# Editing a minibinder against a DUF4269 domain-containing protein

The target was a DUF4269 domain-containing protein from Bacteroidota.

Target sequence: MLASLLHFTGMIPIDFTHIDYLRSGNLRQQEAYTALSTIGIMDLLGSYMPLLAGTIPLGIDVPGSDSDILCYRTDGDGFATTLRQHFGHYKGFAIDHVQTMQGLATTACFIAHGFTIEVFGQAVPSQEQLGYRHMLVEHRLLEEHGPVFRQQIINLKISGLKTEPAFAQVLGLSGDPYQALLELE

Starting binder: MSEEKKEEIEKLKKAVQLAYNIFMNLMVARYLELVASGASPESLMFVEKVANAYDEFSNKMIQILQEEAEE

Predicted complex (target, then binder):
């Protein structure tokens, strides 16, 4: 299929708002597509503007990386109820509430089909959430720099760095890595 | 397609991905050696060109195996 070859050459931008691009990606991305499709999670969360984010879409995941799904919810209790109804039967299912820079988030974590899945909902439209914005900047940087840069990021993450600190270190950025990457938008 | 063929295709995909990881770590090591020695931008660019060529080759091998799995 020409679409996946064109993505590797940078001729067709990836549409990160749908998971279809995972089908033509690396092996872990293909496994993620199958897992998410079998769970049906993107459809089940359809009213919450779900976006797959994190390192698997970028091809920089390491052993133990989660599948992060960002959601927009306006009712935290209703969202938590929906998460429990759809996913409460999966191993390790737990709901929590965490304070972020963009407000209170409701999270669910569970294990399915060889993935640790984390759902993350807050009162910010999903495409405006920092996790998604960071992923888009990181994707562009990976495309601009190439596979040596990508492998340097992966190696730092294996050594224990989080994603944004790893990018900041290889690029020589000063200050808070999360803010510094946003300045490259 | 038999289950044996499906398993063989997955083994080959895994082999390609393992080889990619090994090769790219050799490229990172060489890149960092050149940076440490003060090598020219041209020397760094050659390492990047070799890495890019291998990346394209690896992606094509995975594409071939994926197409075979869909038959």
């Amino acid at each position: 299929m020409l679409a996946s070859l064109l993505h590797f050459t940078g001729m067709i931008p990836i549409d990160f708002t749908h998971i279809d691009y995972l089908r033509s990606g690396n092996l872990r991305q293909q496994e993620a597509y199958t897992a998410l499709s079998t769970i049906g999670i993107m459809d089940l969360l359809g009213s919450y503007m779900p976006l797959l984010a994190g390192t698997i879409p970028l091809g920089i995941d390491v052993p133990g990386s989660d599948s992060d799904i960002l959601c927009y919810r306006t009712d935290g209790d209703g969202f938590a109820t929906t998460l429990r109804q759809h996913f409460g039967h999966y191993k390790g299912f737990a709901i929590d509430h965490v304070q972020t820079m963009q407000g209170l988030a409701t999270t669910a974590c569970f294990i399915a089909h060889g993935f640790t899945i984390e759902v993350f909902g807050q009162a910010v439209p999903s495409q405006e959430q920092l996790g998604y914005r960071h992923m888009l900047v990181e994707h562009r940087l990976l495309e601009e720099h190439g596979p040596v840069f990508r492998q340097q990021i992966i190696n730092l993450k294996i050594s224990g760095l989080k994603t944004e600190p790893a990018f900041a270190q290889v690029l020589g950025l000063s200050g808070d890595p999360y803010q510094a990457l946003l300045e490259l938008e | 397609m038999s289950e044996e063929k499906k398993e063989e295709i997955e083994k080959l995909k895994k082999a390609v991905q393992l080889a990619y990881n090994i090769f790219m770590n050799l490229m990172v090591a060489r890149y960092l050696e050149l940076v440490a020695s003060g090598a020219s931008p041209e020397s760094l660019m050659f390492v990047e060109k070799v890495a890019n060529a291998y990346d394209e080759f690896s992606n094509k091998m995975i594409q071939i195996l994926q197409e075979e799995a869909e038959e």

All structures here were computed, as was every verdict on whether an edit strengthened, weakened or preserved binding; nothing was measured.

## The second helix and target Pro147

The first variant combined A51I and Q63W on the binder's second helix. Ala51 had grazed target Pro147 and Val148, while Gln63 had no regular partner on the target. Computed binding went down sharply from the starting design. No reliable bound structure emerged. Isoleucine may have crowded a close approach to the target, but the bulky tryptophan could also have been responsible.

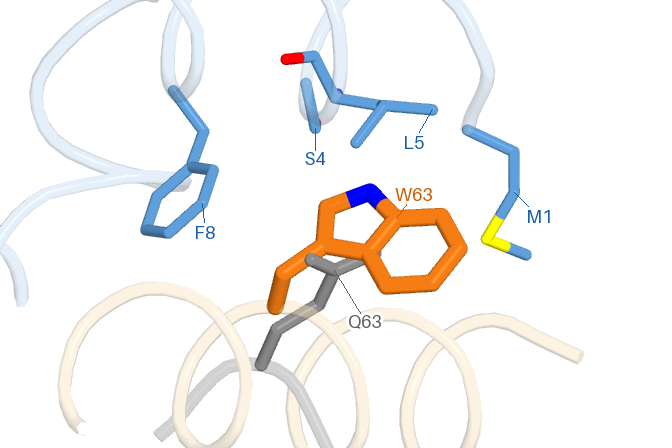
Q63W beside target Met1, Ser4, Leu5 and Phe8, with the old side chain gray, the new one orange and target residues blue, as in all close-ups. Throughout, dashed lines are the polar contacts of just the one model drawn; the discussion ignores those that don't recur across predictions.

E70D shortened an acidic residue near the binder's C-terminus that had made no lasting target contact. The variant ranked level with the incumbent, still the starting design, in the prediction. Asp70 also stayed clear of the target, and although binder Gln17 lost its packing against target Leu27, the edit seemed to matter little and was not kept.

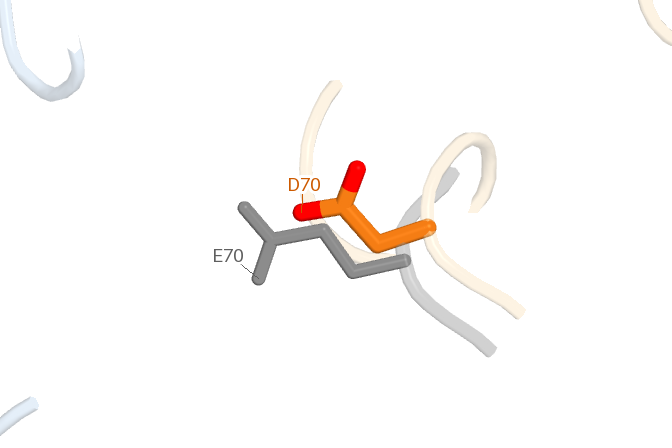
E70D, with no target residue near enough to be drawn.

N52L replaced the binder asparagine that rested against target Pro147. This was a far poorer predicted binder, and it could not be placed on the target with confidence. Leucine might seem a natural partner for a proline ring, but the site probably depended on asparagine's flat, compact shape or its polarity.

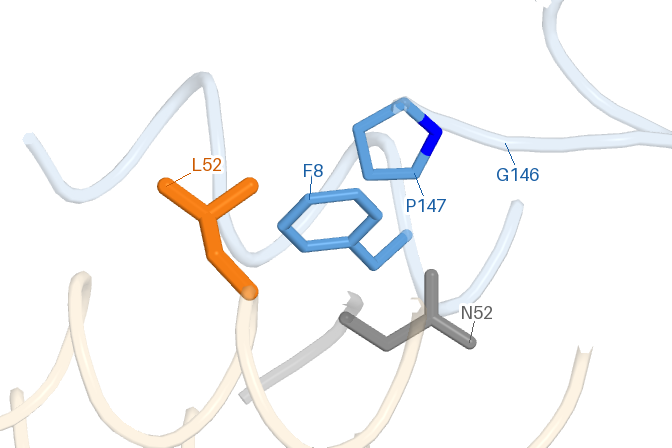
N52L with target Phe8, Gly146 and Pro147.

## Target Asn155, Leu27 and Gln30

N25D altered a first-helix residue that lay against target Gln151 and hydrogen-bonded to Asn155. Computed binding went down plainly. Asp25 only brushed those residues, and the hydrogen bond was gone. Elsewhere, binder Gln63 settled against target Phe8 while Gln17 slipped off Leu27. Aspartate has nearly asparagine's shape but is charged and cannot donate a hydrogen bond, so the neutral amide was likely what this site needed.

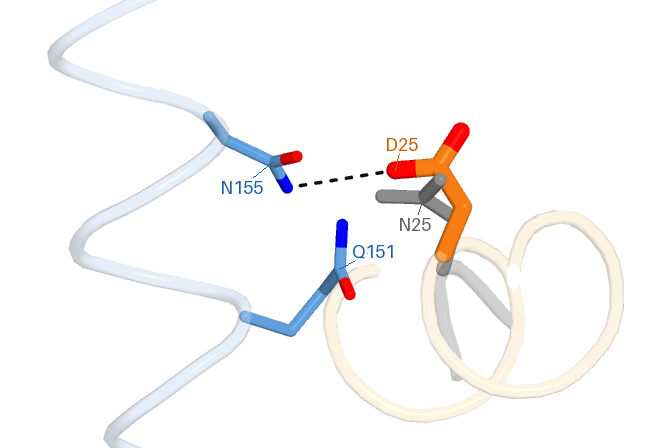
N25D with target Gln151 and Asn155.

Next came Q17F with A51L. Binder Gln17 had leaned on target Leu27, and Ala51 had sat at the edge of Pro147 and Val148. The pair came out far behind in the prediction, with no trustworthy binding arrangement. Enlarging Ala51 had again coincided with a large loss, which suggested limited room there, though the phenylalanine was not cleared of blame.

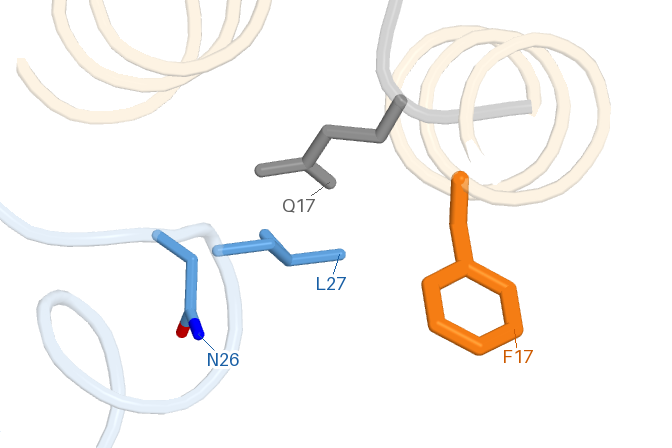
Q17F with target Asn26 and Leu27.

Another variant joined N52I to Q66H, changing the binder's Asn52, against target Pro147, and Gln66, in faint contact with Gln30. It ranked far lower for predicted binding, and its placement was uncertain. Since leucine at 52 had been enough to cause such a loss, isoleucine was the likelier cause. The histidine's own effect remained unknown.

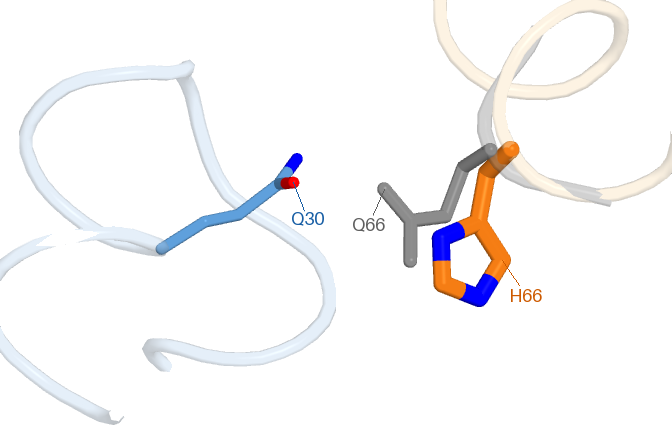
Q66H in an overlay with target Gln30.

E56A and I62M were tried together on the second helix. Glu56 had lacked a consistent target contact, and Ile62 had skimmed target Gly25 and Gln30. Computed binding went up plainly, and this variant became the incumbent. Ala56 made no firm contact either, while Met62 added Leu27 to the same light touches. Flexible methionine may have followed this surface better, or alanine may have helped by favoring the helix and removing a charge. The modest contact changes did not settle which.

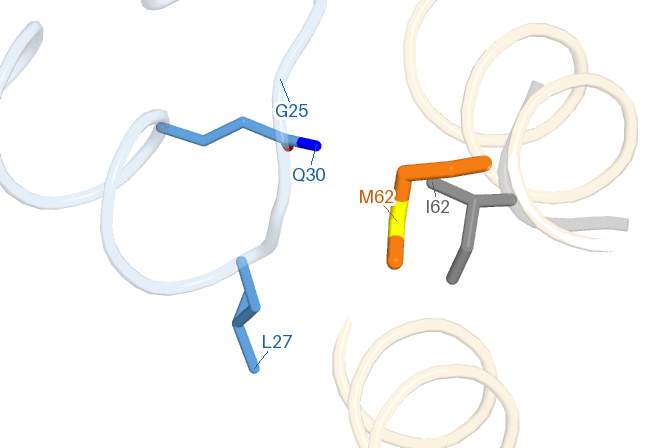
I62M with target Gly25, Leu27 and Gln30.

## Around target Val148

E48H changed a second-helix glutamate that had only just reached target Val148. The result was a plainly better predicted binder, and the edit was carried forward with E56A and I62M. His48 now lay properly against Val148. A flat, largely neutral ring probably covered this nonpolar side chain better than a carboxylate, which prefers to stay in water.

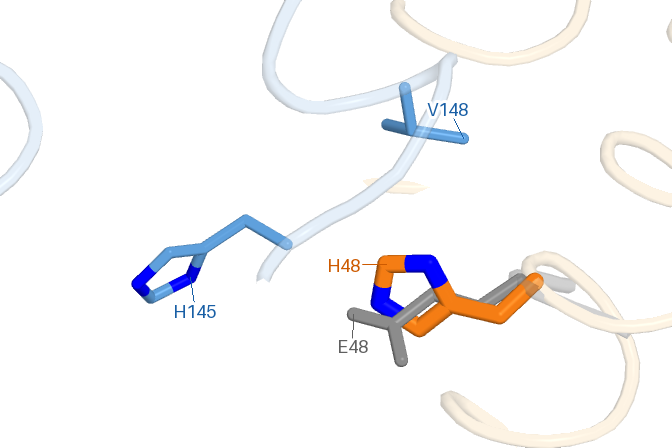
E48H with target His145 and Val148.

On the first helix, M27K replaced a methionine in marginal contact with the same target Val148. The variant came out far behind the incumbent in the prediction. The binder sat on the target differently, and Lys27 found no stable partner there. Methionine may have supported the binder's own packing or a nonpolar margin of the interface, where a charge would be costly.

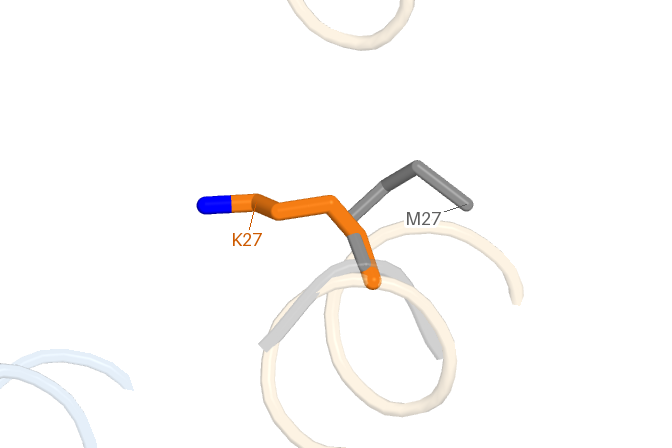
M27K in an overlay, with no target residue near enough to be drawn.

Y31V was paired with A56M. Binder Tyr31 had rested on target Val148, and in the current incumbent Ala56 lay against target Phe8. Computed binding was essentially unchanged, so neither edit was retained. Val31 and Met56 kept those partners, although binder Gln17 lost both its packing and its backbone hydrogen bond with target Leu27. Both positions appeared to accept nonpolar side chains of different sizes, unless a gain at one masked a loss at the other.

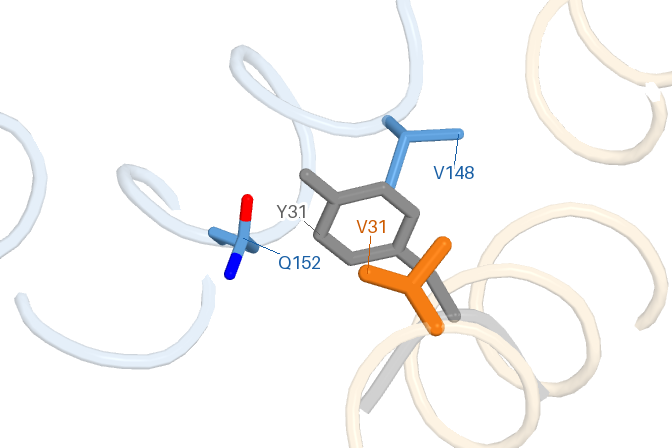
Y31V with target Val148 and Gln152.

## The patch from target Arg23 to Gln30

E10M exchanged a first-helix glutamate that had glanced off target Leu27. The variant tied, roughly, with the incumbent in the prediction and was set aside. Met10 touched Leu27 just as lightly, and binder Lys14 lost its contact with that leucine. Position 10 was probably too peripheral for a greasier side chain to bury much surface.

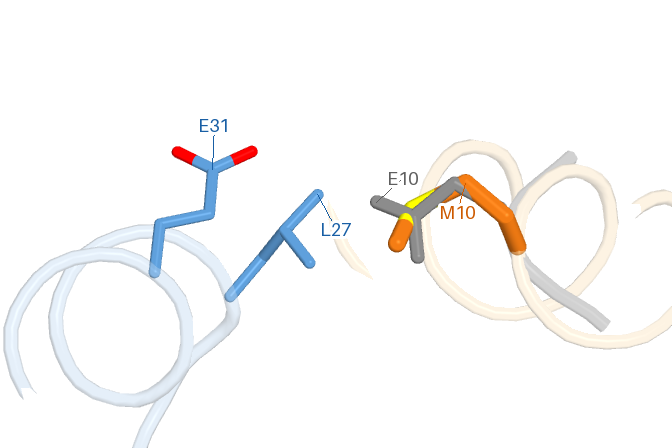
E10M with target Leu27 and Glu31.

Q17D and Q66V followed. In the incumbent, binder Gln17 lay against target Leu27 and hydrogen-bonded to its backbone, while Gln66 pressed against Gln30. This variant ranked plainly higher for predicted binding and took over as the incumbent. Asp17 stayed against Leu27 without the hydrogen bond, Val66 made light contact with target Arg23, Ser24 and Gln30, and binder Met62 no longer sat firmly against Gln30. These mostly reduced contacts did not explain the gain. Shorter side chains may have let the helices seat more comfortably, but neither edit was tested alone.

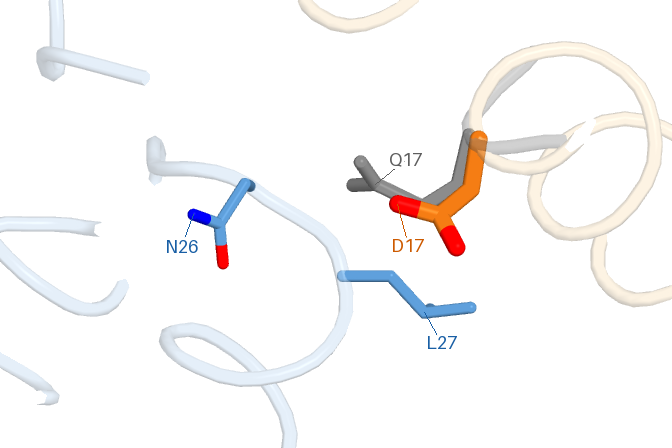
Q17D with target Asn26 and Leu27.

## Away from the contact surface

K11Q and V50T changed one residue on each binder helix, neither of which had regularly met the target. Computed binding held steady, and the incumbent stayed. Gln11 and Thr50 remained out of contact, so losing a charge and adding a hydroxyl probably went unnoticed at the interface.

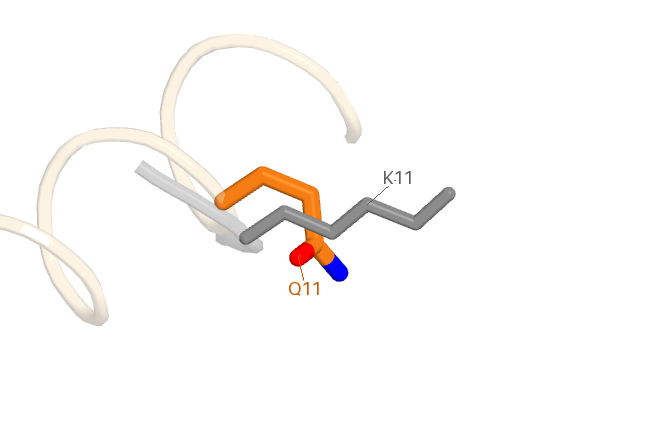
K11Q, with no target residue near enough to be drawn.

L44I and F57A likewise involved binder residues without sustained target contact. The variant was about as good a predicted binder as the incumbent and was not adopted. Neither replacement engaged the target, though binder Tyr31 gained a contact with target Gln152. Even the loss of an aromatic ring seemed tolerable here, although that said little about the binder's own stability.

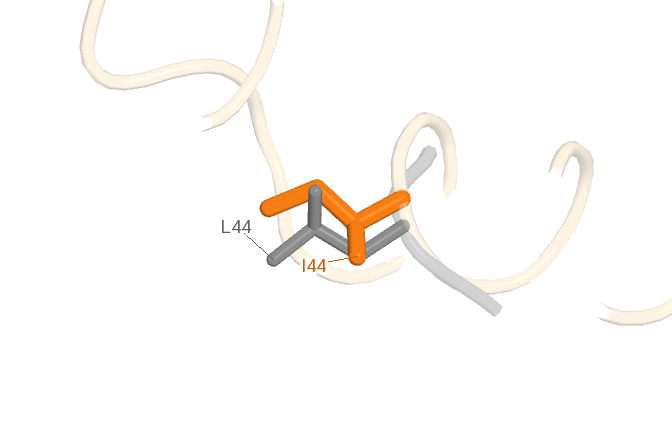
L44I, with no target residue near enough to be drawn.

## Along the interface margins

A51H came with V66I. Binder Ala51 had bordered target Pro147 and Val148, and Val66 had brushed Arg23, Ser24 and Gln30. Computed binding went down steeply, and no dependable complex was obtained. Isoleucine added only one carbon at position 66, so suspicion fell mainly on His51. Isoleucine, leucine and histidine at 51 had all accompanied large losses, consistent with a tight space, though always alongside another edit.

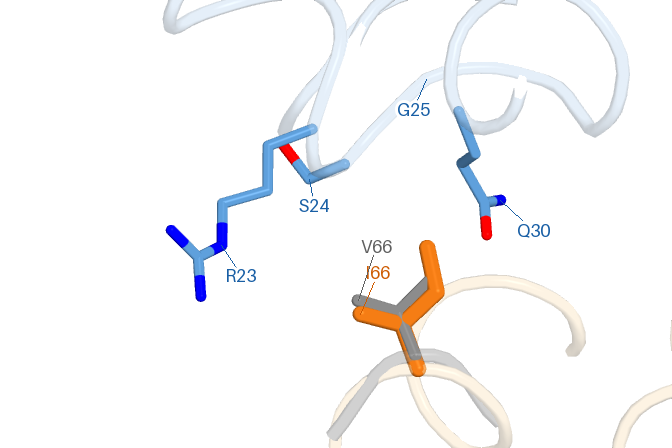
V66I in an overlay with target Arg23, Ser24, Gly25 and Gln30.

K13P and L32Q both fell on the first helix. Lys13 had lain along target Leu27 and hydrogen-bonded to Gln30, while Leu32 had scarcely reached Gln152. The variant ranked far lower for predicted binding. Pro13 kept only a faint touch on Leu27 and lost the hydrogen bond, whereas Gln32 grazed Gln152 much as leucine had. Proline, which also tends to disrupt helices, was the likelier cause, though the edits were not separated.

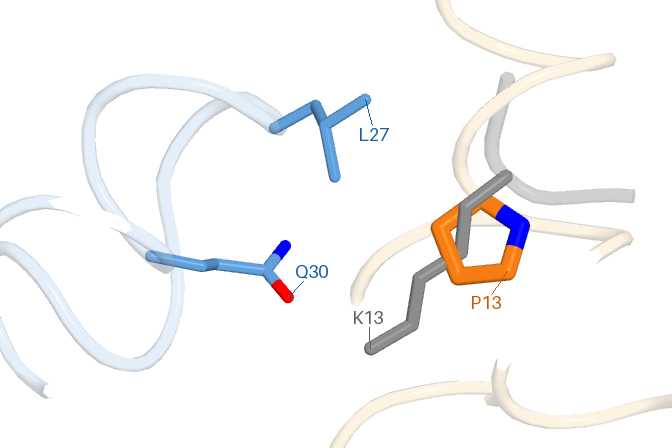
K13P with target Leu27 and Gln30.

## What this target wants from a binder

The best design carried Q17D, E48H, E56A, I62M and Q66V. It was a far better predicted binder than the start, with a confidently modelled interface.

Final binder: MSEEKKEEIEKLKKAVDLAYNIFMNLMVARYLELVASGASPESLMFVHKVANAYDAFSNKMMQILVEEAEE

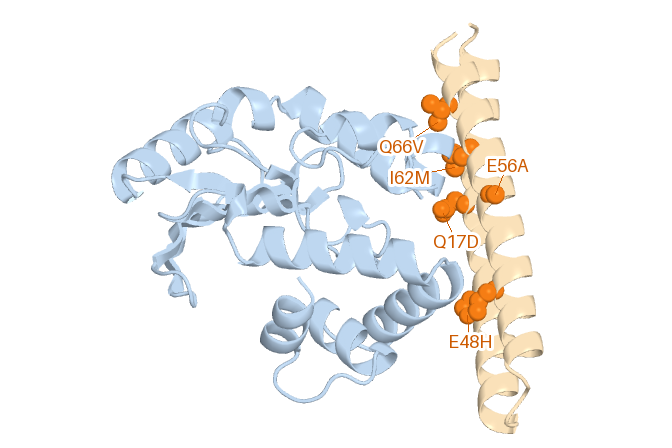
The final complex, with the target pale blue, the binder pale orange and side chains that differ from the start as orange spheres.

The predictions favored a binder that spanned two target patches. On the helix running through target Pro147 to Asn155, binder Met24, Asn52 and Asp55 surrounded Pro147, Tyr31 and His48 covered Val148, and Met24 and Val28 met Gln151, with Val28 also reaching Gln152. The clearest single-edit preferences were for a neutral amide at 25 to bond with Asn155, asparagine over leucine at 52, histidine over glutamate at 48, and methionine over lysine at 27. Position 31 appeared to accept a smaller nonpolar residue.

At the other patch, binder Lys13, Lys14 and Asp17 gathered around target Leu27, and Lys13's long side chain also hydrogen-bonded to Gln30. Binder Glu70 formed a salt bridge with target Arg23 in the final model, a contact absent when E70D was tried. Asp17 with Val66, and Ala56 with Met62, were favored as pairs.

The predictions argued against a charge at binder positions 25 or 27 and branched hydrophobic residues at 52. Less directly, they disfavored bulk in place of Ala51 and proline at 13. The edits tried at 10, 11, 44, 50 and 57 brought no apparent change in computed binding.